# Nanobody mutations against a PepSY-like domain-containing protein

The target is a PepSY-like domain-containing protein from Pontibacter sp. 172403-2.

Target sequence: MSVSFTSCQGEDVAPQDVPSVVTNTLMSAFPNATDLDWEKKNGSYEADFDIDTVDYEALLDASGKMLQVKHEITEVQLPETVKNTISQNYKDTRIDDAEMVEKGSDKYYQVELESSGPDQKLVFSADGVVQTDISYWD

Starting nanobody, numbered sequentially along the chain: EVQLVESGGGLVQAGESLRLSCAASGSTSGISVMGWYRQPPGKQREGVAAILSAGTANYAESVKGRFAISKANAKNTVYLQMNSLRPEDTAVYYCKVIQGSDHYWGQGTQVTVSS

Computed backbone of the complex, before any changes:
Amino acid sequence: MSVSFTSCQGEDVAPQDVPSVVTNTLMSAFPNATDLDWEKKNGSYEADFDIDTVDYEALLDASGKMLQVKHEITEVQLPETVKNTISQNYKDTRIDDAEMVEKGSDKYYQVELESSGPDQKLVFSADGVVQTDISYWD
Amino acid sequence: EVQLVESGGGLVQAGESLRLSCAASGSTSGISVMGWYRQPPGKQREGVAAILSAGTANYAESVKGRFAISKANAKNTVYLQMNSLRPEDTAVYYCKVIQGSDHYWGQGTQVTVSS
């Protein structure tokens, strides 16, 4: 039981230990969320949940403010601008994972590309421009 | 402070449509979520639909495919298009807005769907 080699980015939090203001914001934004799990990360709270079998994550601060939200998308759901950048500048890769991230009123697209070399985790604007100053949200 | 004014409720026959509106006024910068809740007769208030600042929309299972939420950012107004209405959609519909950590509710508008 005392396996200390496992490294977690956050600590699991029981639902009753999540501040009610945080839970209220999440349920207001996602009234049909299922399979909800919470983690505490650096004084903030991250929710993992499903909407109609699509994986979602939301990050909220302790006051209940929603900081960012993401969900899985398929390759077809990526903007054509993003797909064009990938096909032109990242040849011989395969899209392994794609997510749409909302941060305030901004949208970003997170893509994991598989190739014969190391996998690449990229963040794109909706215009298909690679964002070097925005960290990939794992 | 945010003030919310709902409109568009009424009495309709099953299968018909209604469109609800909710206009937010006052100090409206930083609104992150706009949504609709309903309270059916004798039941607890339940979430119906919500839309985030960047436009992601989410729905309760009972209304998915029939209702559509949208917003007009320039007007700070959220809409609920309710199609194929059923008697079980009868409820008082409330607009809700989240601004930072603050939650604001409208006064409610009655929707009645007769068979």

All structures and binding outcomes here are predictions, with no experimental measurement behind them.

1. The first candidate carried G55H and A57F, both in CDR2, and was predicted to associate far less readily than the starting design. G55 had only grazed the target's E102, and A57 had made no steady contact. The candidate gave no reliable pose, so its contacts could not explain the drop, and neither mutation was kept.

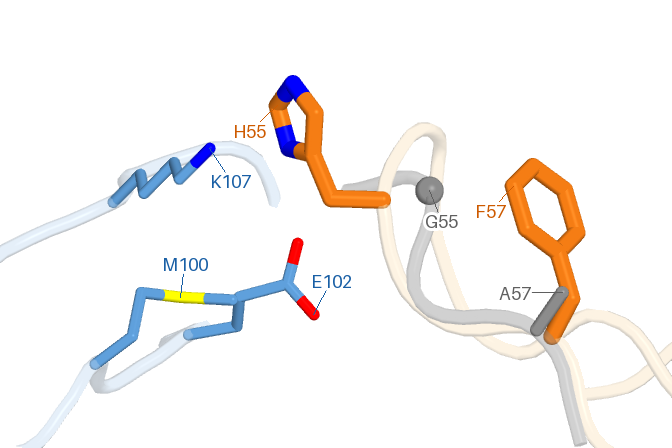
G55H and A57F near target M100, E102 and K107, with old side chains in gray, new ones in orange and target residues in blue. These views use one predicted model apiece and draw its polar contacts as dashes; some don't hold up in repeat predictions, and the text doesn't count them.

2. With T56N and Y59K in CDR2, predicted binding was about the same. T56 had hydrogen-bonded to the target's E102, whereas asparagine bonded to the target's Y56. Position 59 stayed at the margin, brushing target P31 as well as N32. Trading one polar partner for another may have evened out, and the starting design remained the best so far.

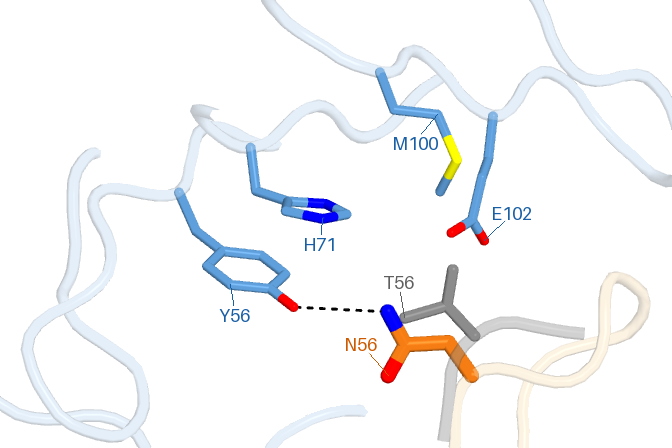
T56N with target Y56, H71, M100 and E102.

3. For A57F in CDR2 with S101I in CDR3, the expected affinity improved. Serine 101 had rested against target S63, and isoleucine also reached K65, plausibly using the hydrocarbon stretch of that lysine as a packing surface. F57, like the alanine, made no steady contact, though an indirect effect could not be excluded. Both mutations were carried forward.

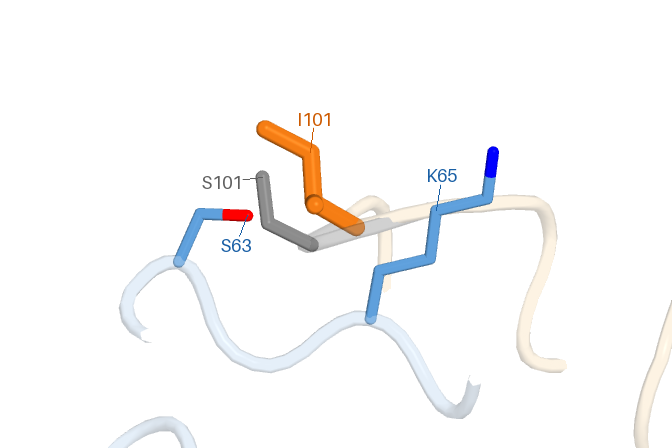
S101I with target S63 and K65.

4. The candidate with L52I and S53F in CDR2 was predicted to associate far more readily than the best design so far. Serine 53 had leaned on target S105, but phenylalanine spread across M66, L67, Q68, V69, E102 and G104. Position 52 kept target F30 and exchanged V69 for A29. The binder also gained hydrogen bonds from the G55 backbone to target E102 and from N58 to target N32. Covering a partly hydrophobic strand surface with a ring seemed the likeliest benefit, although the mutations were not separated. Both were kept.

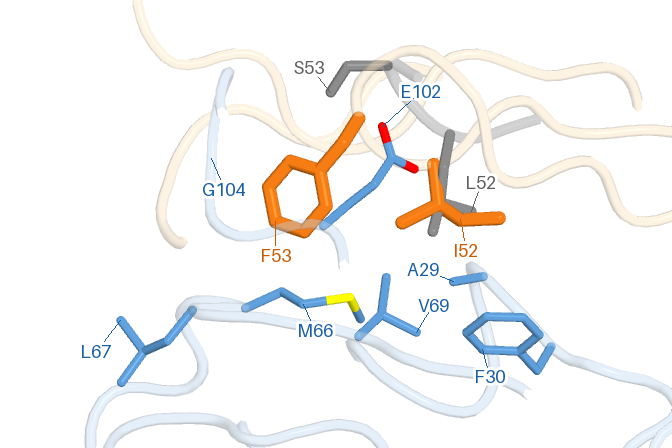
S53F and L52I with target A29, F30, M66, L67, V69, E102 and G104.

5. When F53L was paired with K96R in CDR3, modelled binding suffered badly. Leucine retained target Q68, V69 and E102 but lost M66, L67 and G104, while arginine preserved the lysine's hydrogen bond to target S28. The binder's I101 also slipped off target K65. The smaller footprint at 53 was the more visible cost, suggesting that hydrophobicity alone was not enough there. The pair was dropped.

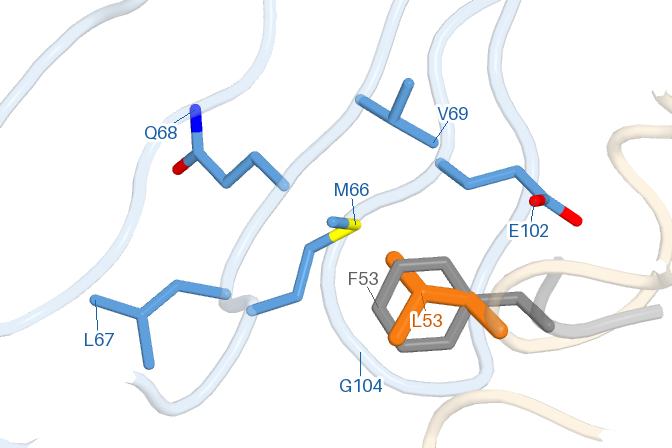
F53L with target M66, L67, Q68, V69, E102 and G104.

6. With I52T and F53I, the expected affinity was severely compromised, and the pair was discarded. No dependable pose emerged. Threonine would put a hydroxyl where isoleucine had packed against target A29 and F30, and a short, branched side chain at 53 probably could not cover the ring's surface.

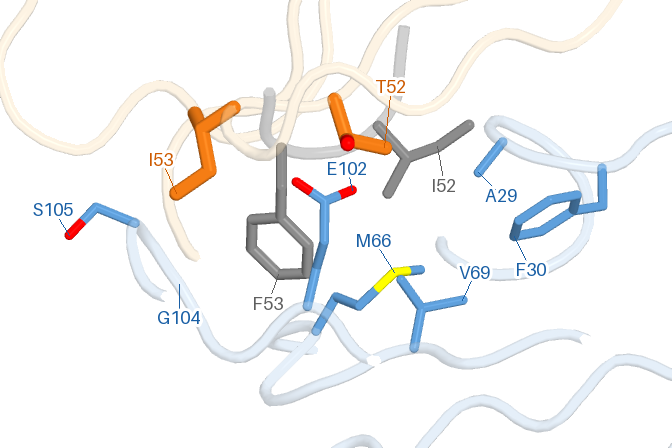
F53I and I52T, laid onto the earlier design's pose, with target A29, F30, M66, V69 and E102.

7. The candidate with G100P and I101L in CDR3 was predicted to bind much less readily than the best design so far, and was set aside. Proline packed against target K65, which glycine had only skimmed, and leucine kept the isoleucine's contacts with S63 and K65. Farther away, the binder's N58 lost its hydrogen bond to target N32. These modest changes hardly explained so large a drop; proline may have restricted a loop that needed glycine's freedom.

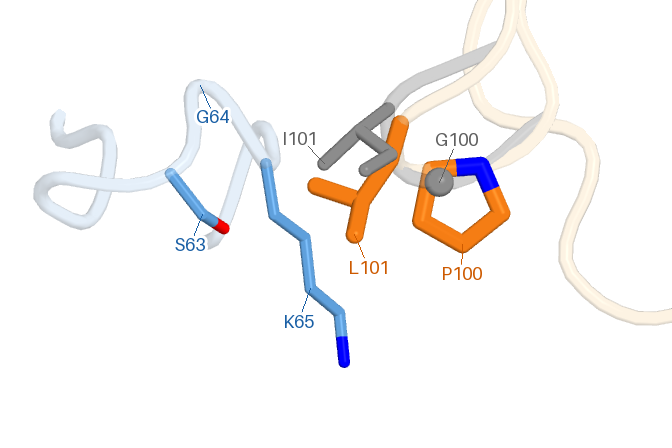
I101L and G100P with target S63, G64 and K65.

8. For F53Y with T56I, computed binding fell sharply. Tyrosine gained a hydrogen bond to the backbone of target M66 but stopped packing on L67 and Q68. Isoleucine extended position 56 from target F30 to Y56, V69, H71 and M100, while the threonine's side-chain and backbone hydrogen bonds to E102 disappeared. The extra packing apparently did not make up for the lost bonds or the altered ring contacts, and neither mutation was retained.

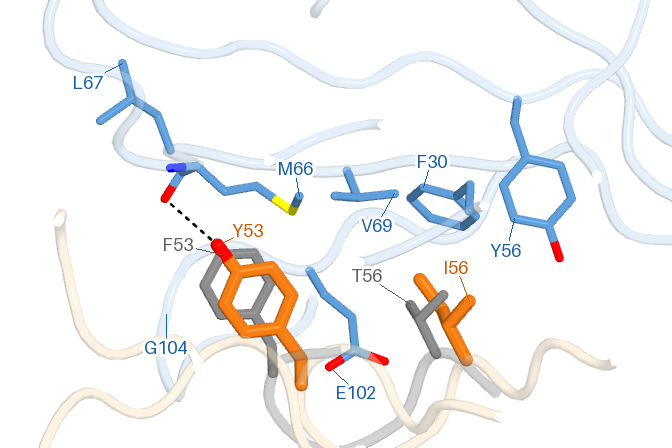
F53Y and T56I with target F30, Y56, M66, L67, V69, E102 and G104.

9. Combining F53Y with I101D left the predicted affinity far lower, so the best design so far stood. No trustworthy pose was obtained. Aspartate might have been expected to pair with target K65, but it removed the hydrophobic side chain that had packed there. With tyrosine again at 53, the loss could not be assigned to the new charge alone.

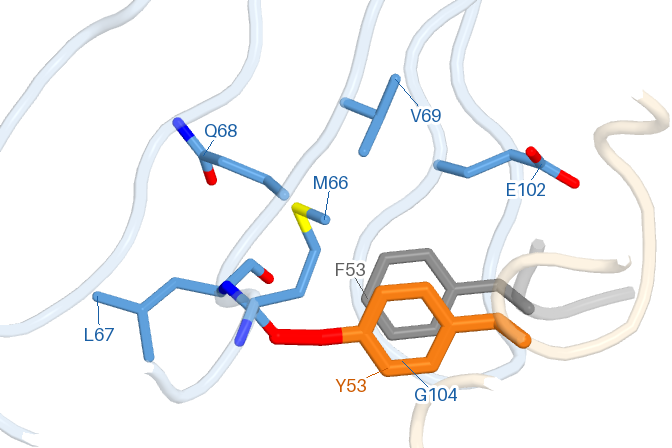
F53Y with target M66, L67, Q68, V69, E102 and G104.

10. The I52H and A54G candidate was predicted to associate far less readily and was not kept. It too lacked a reliable pose. Histidine's polar ring may have fitted poorly against target A29 and F30, and glycine may have loosened the turn where the A54 backbone had hydrogen-bonded to target E102.

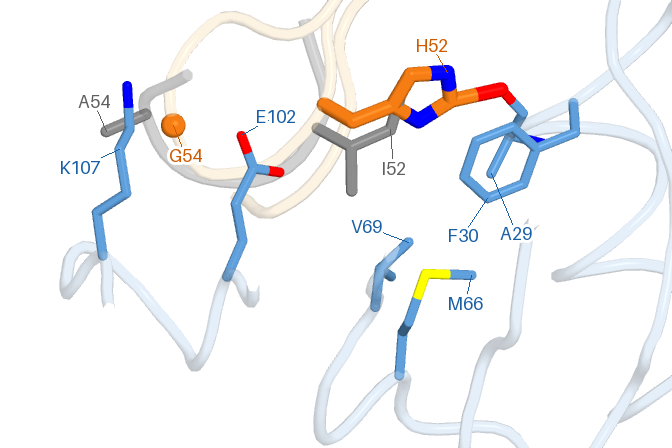
I52H and A54G with target A29, F30, M66, V69, E102 and K107.

11. With M34W in CDR1 and G55H in CDR2, predicted binding improved. Histidine kept the glycine's backbone hydrogen bond to target E102 and added packing against E102 and K107, a charged patch that plausibly suited a polar ring. Position 34 made no steady contact before or after, so any contribution from tryptophan was presumably indirect. The binder's I98 also regained contact with target T25, and both mutations were carried forward. The design now held G55H and A57F, the pair that had fared so poorly in the first candidate, suggesting that their effect depended on the surrounding residues.

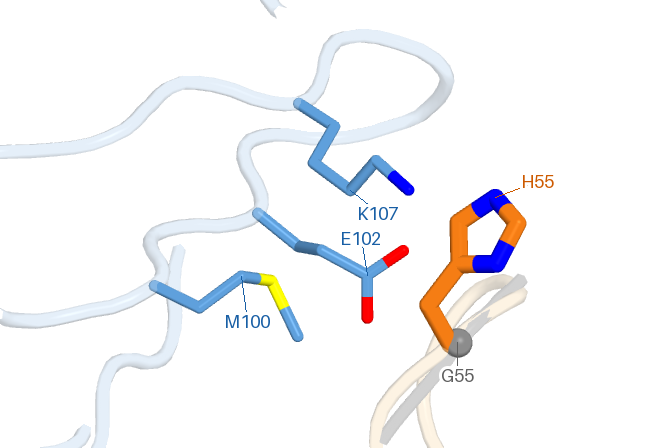
G55H with target M100, E102 and K107.

12. For F53M with Y59F, the expected affinity was greatly reduced. Methionine held on to target M66, L67 and G104 but lost Q68, V69 and E102, roughly the reverse of leucine. F59 packed on target F30, but the backbone hydrogen bond that Y59 had made to N32 was gone. A flexible chain again seemed to cover only part of the ring's site, and the pair was dropped.

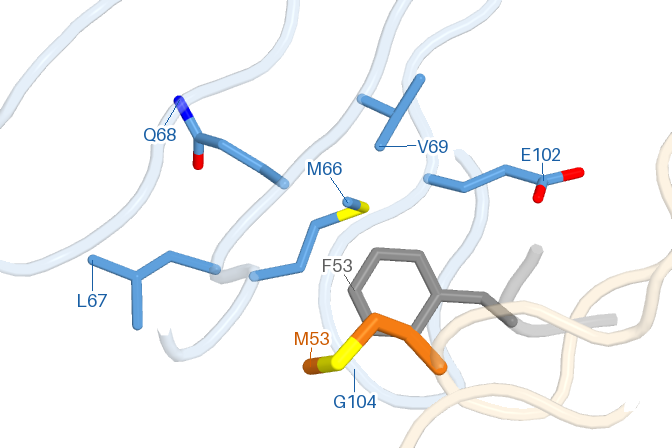
F53M with target M66, L67, Q68, V69, E102 and G104.

13. The candidate with T56Y and Y59N was predicted to bind far less readily than the best design so far, and was discarded. The new tyrosine lay against the target's Y56, V69, K70, H71, M100 and E102, hydrogen-bonding to H71 and to the backbones of V69 and M100. However, it gave up the threonine's packing on F30 and its bonds to E102. N59 preserved the backbone bond to target N32. The richer contacts did not account for the result, though the bulky ring may have strained the fit of CDR2.

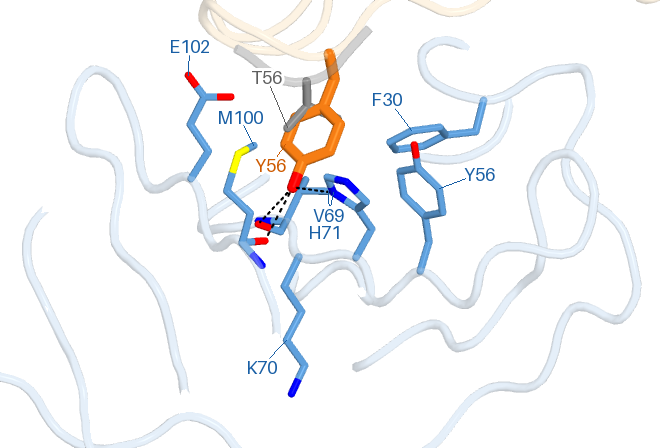
T56Y with target F30, Y56, V69, K70, H71, M100 and E102.

14. When T56Y was joined by N58H, modelled binding again suffered heavily, and neither was kept. There was no credible pose to inspect. N58 had packed on target F30 and hydrogen-bonded to N32 and the A29 backbone, an arrangement that histidine might not reproduce. Since T56Y had already appeared in a weak candidate, histidine's share remained uncertain.

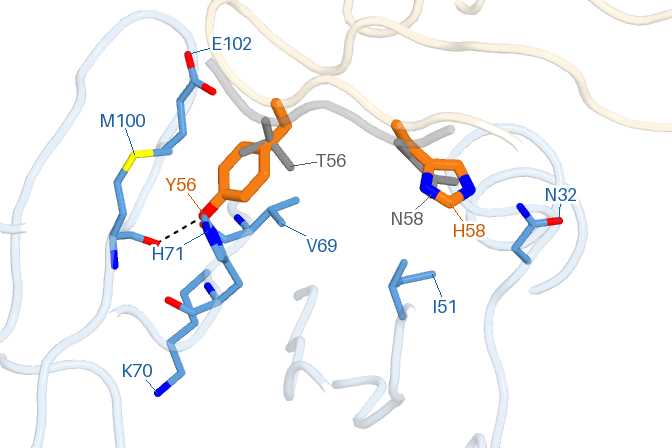
T56Y and N58H with target N32, I51, V69, K70, H71, M100 and E102.

15. With V33P in CDR1 and Y59L in CDR2, the predicted affinity dropped steeply, leaving the best design so far unchanged. No reliable pose was found. V33 had packed on A29 in the target's helix, and the Y59 backbone had bonded to target N32. Proline may have distorted the end of CDR1, or leucine may have supported the neighbouring strand less well.

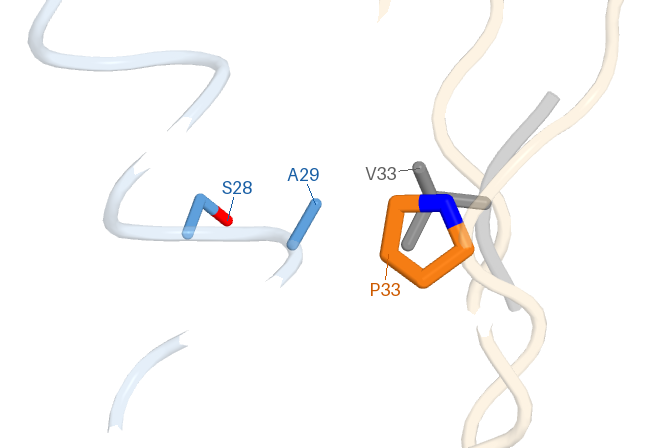
V33P with target S28 and A29.

16. The candidate with F53S and H55G, which restored both starting residues, was predicted to associate far less readily and was not kept. It gave no dependable pose. The mutations removed the ring spanning target M66 to V69 and the histidine lying against E102 and K107. Because glycine at 55 had served well alongside F53 earlier, losing phenylalanine was probably the greater cost.

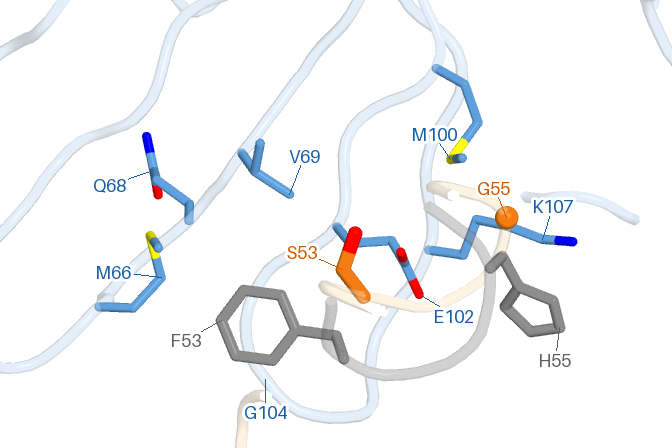
F53S and H55G, laid onto the earlier design's pose, with target M66, Q68, V69, E102, G104 and K107.

The best design overall was candidate 11, carrying M34W, L52I, S53F, G55H, A57F and S101I. It had a confidently modelled interface and was predicted to bind far better than the start.

Final sequence: EVQLVESGGGLVQAGESLRLSCAASGSTSGISVWGWYRQPPGKQREGVAAIIFAHTFNYAESVKGRFAISKANAKNTVYLQMNSLRPEDTAVYYCKVIQGIDHYWGQGTQVTVSS

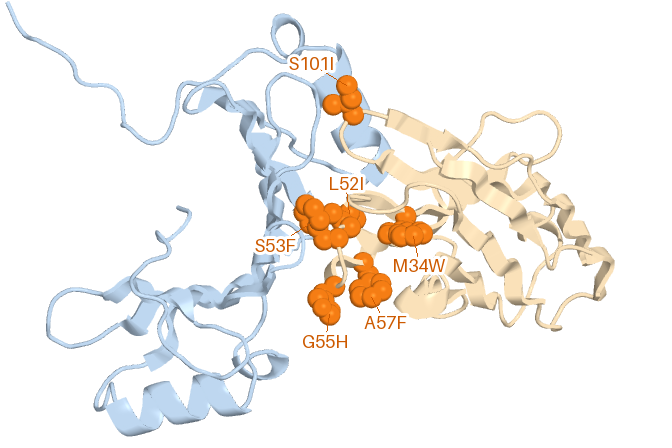
The final complex, with the target in pale blue, the binder in pale orange and side chains that differ from the start as orange spheres.

The predictions favored an interface carried mainly by CDR2. They preferred phenylalanine at 53 across the target's M66 to V69 strand, beside a hydrophobic residue at 52 against target A29 and F30. Target E102 was best met by the backbone of binder residues 54 to 56 and a small polar side chain at 56, with histidine at 55 suiting this remodelled loop. N58 and the Y59 backbone supplied hydrogen bonds around target A29 and N32. Outside CDR2, the favored design kept V33, Y37, K96 and I98 against the target's helix, K64 in a salt bridge with target D52, and isoleucine at 101 against target S63 and K65.

The predictions argued against replacing F53, even with tyrosine, and against polar residues at 52, isoleucine or tyrosine at 56, aspartate at 101, and proline at 33 or 100. Every mutation came with a partner, so these warnings were firmest where the pattern recurred, at 53 and 56. At 56 in particular, more contacts did not mean better predicted binding.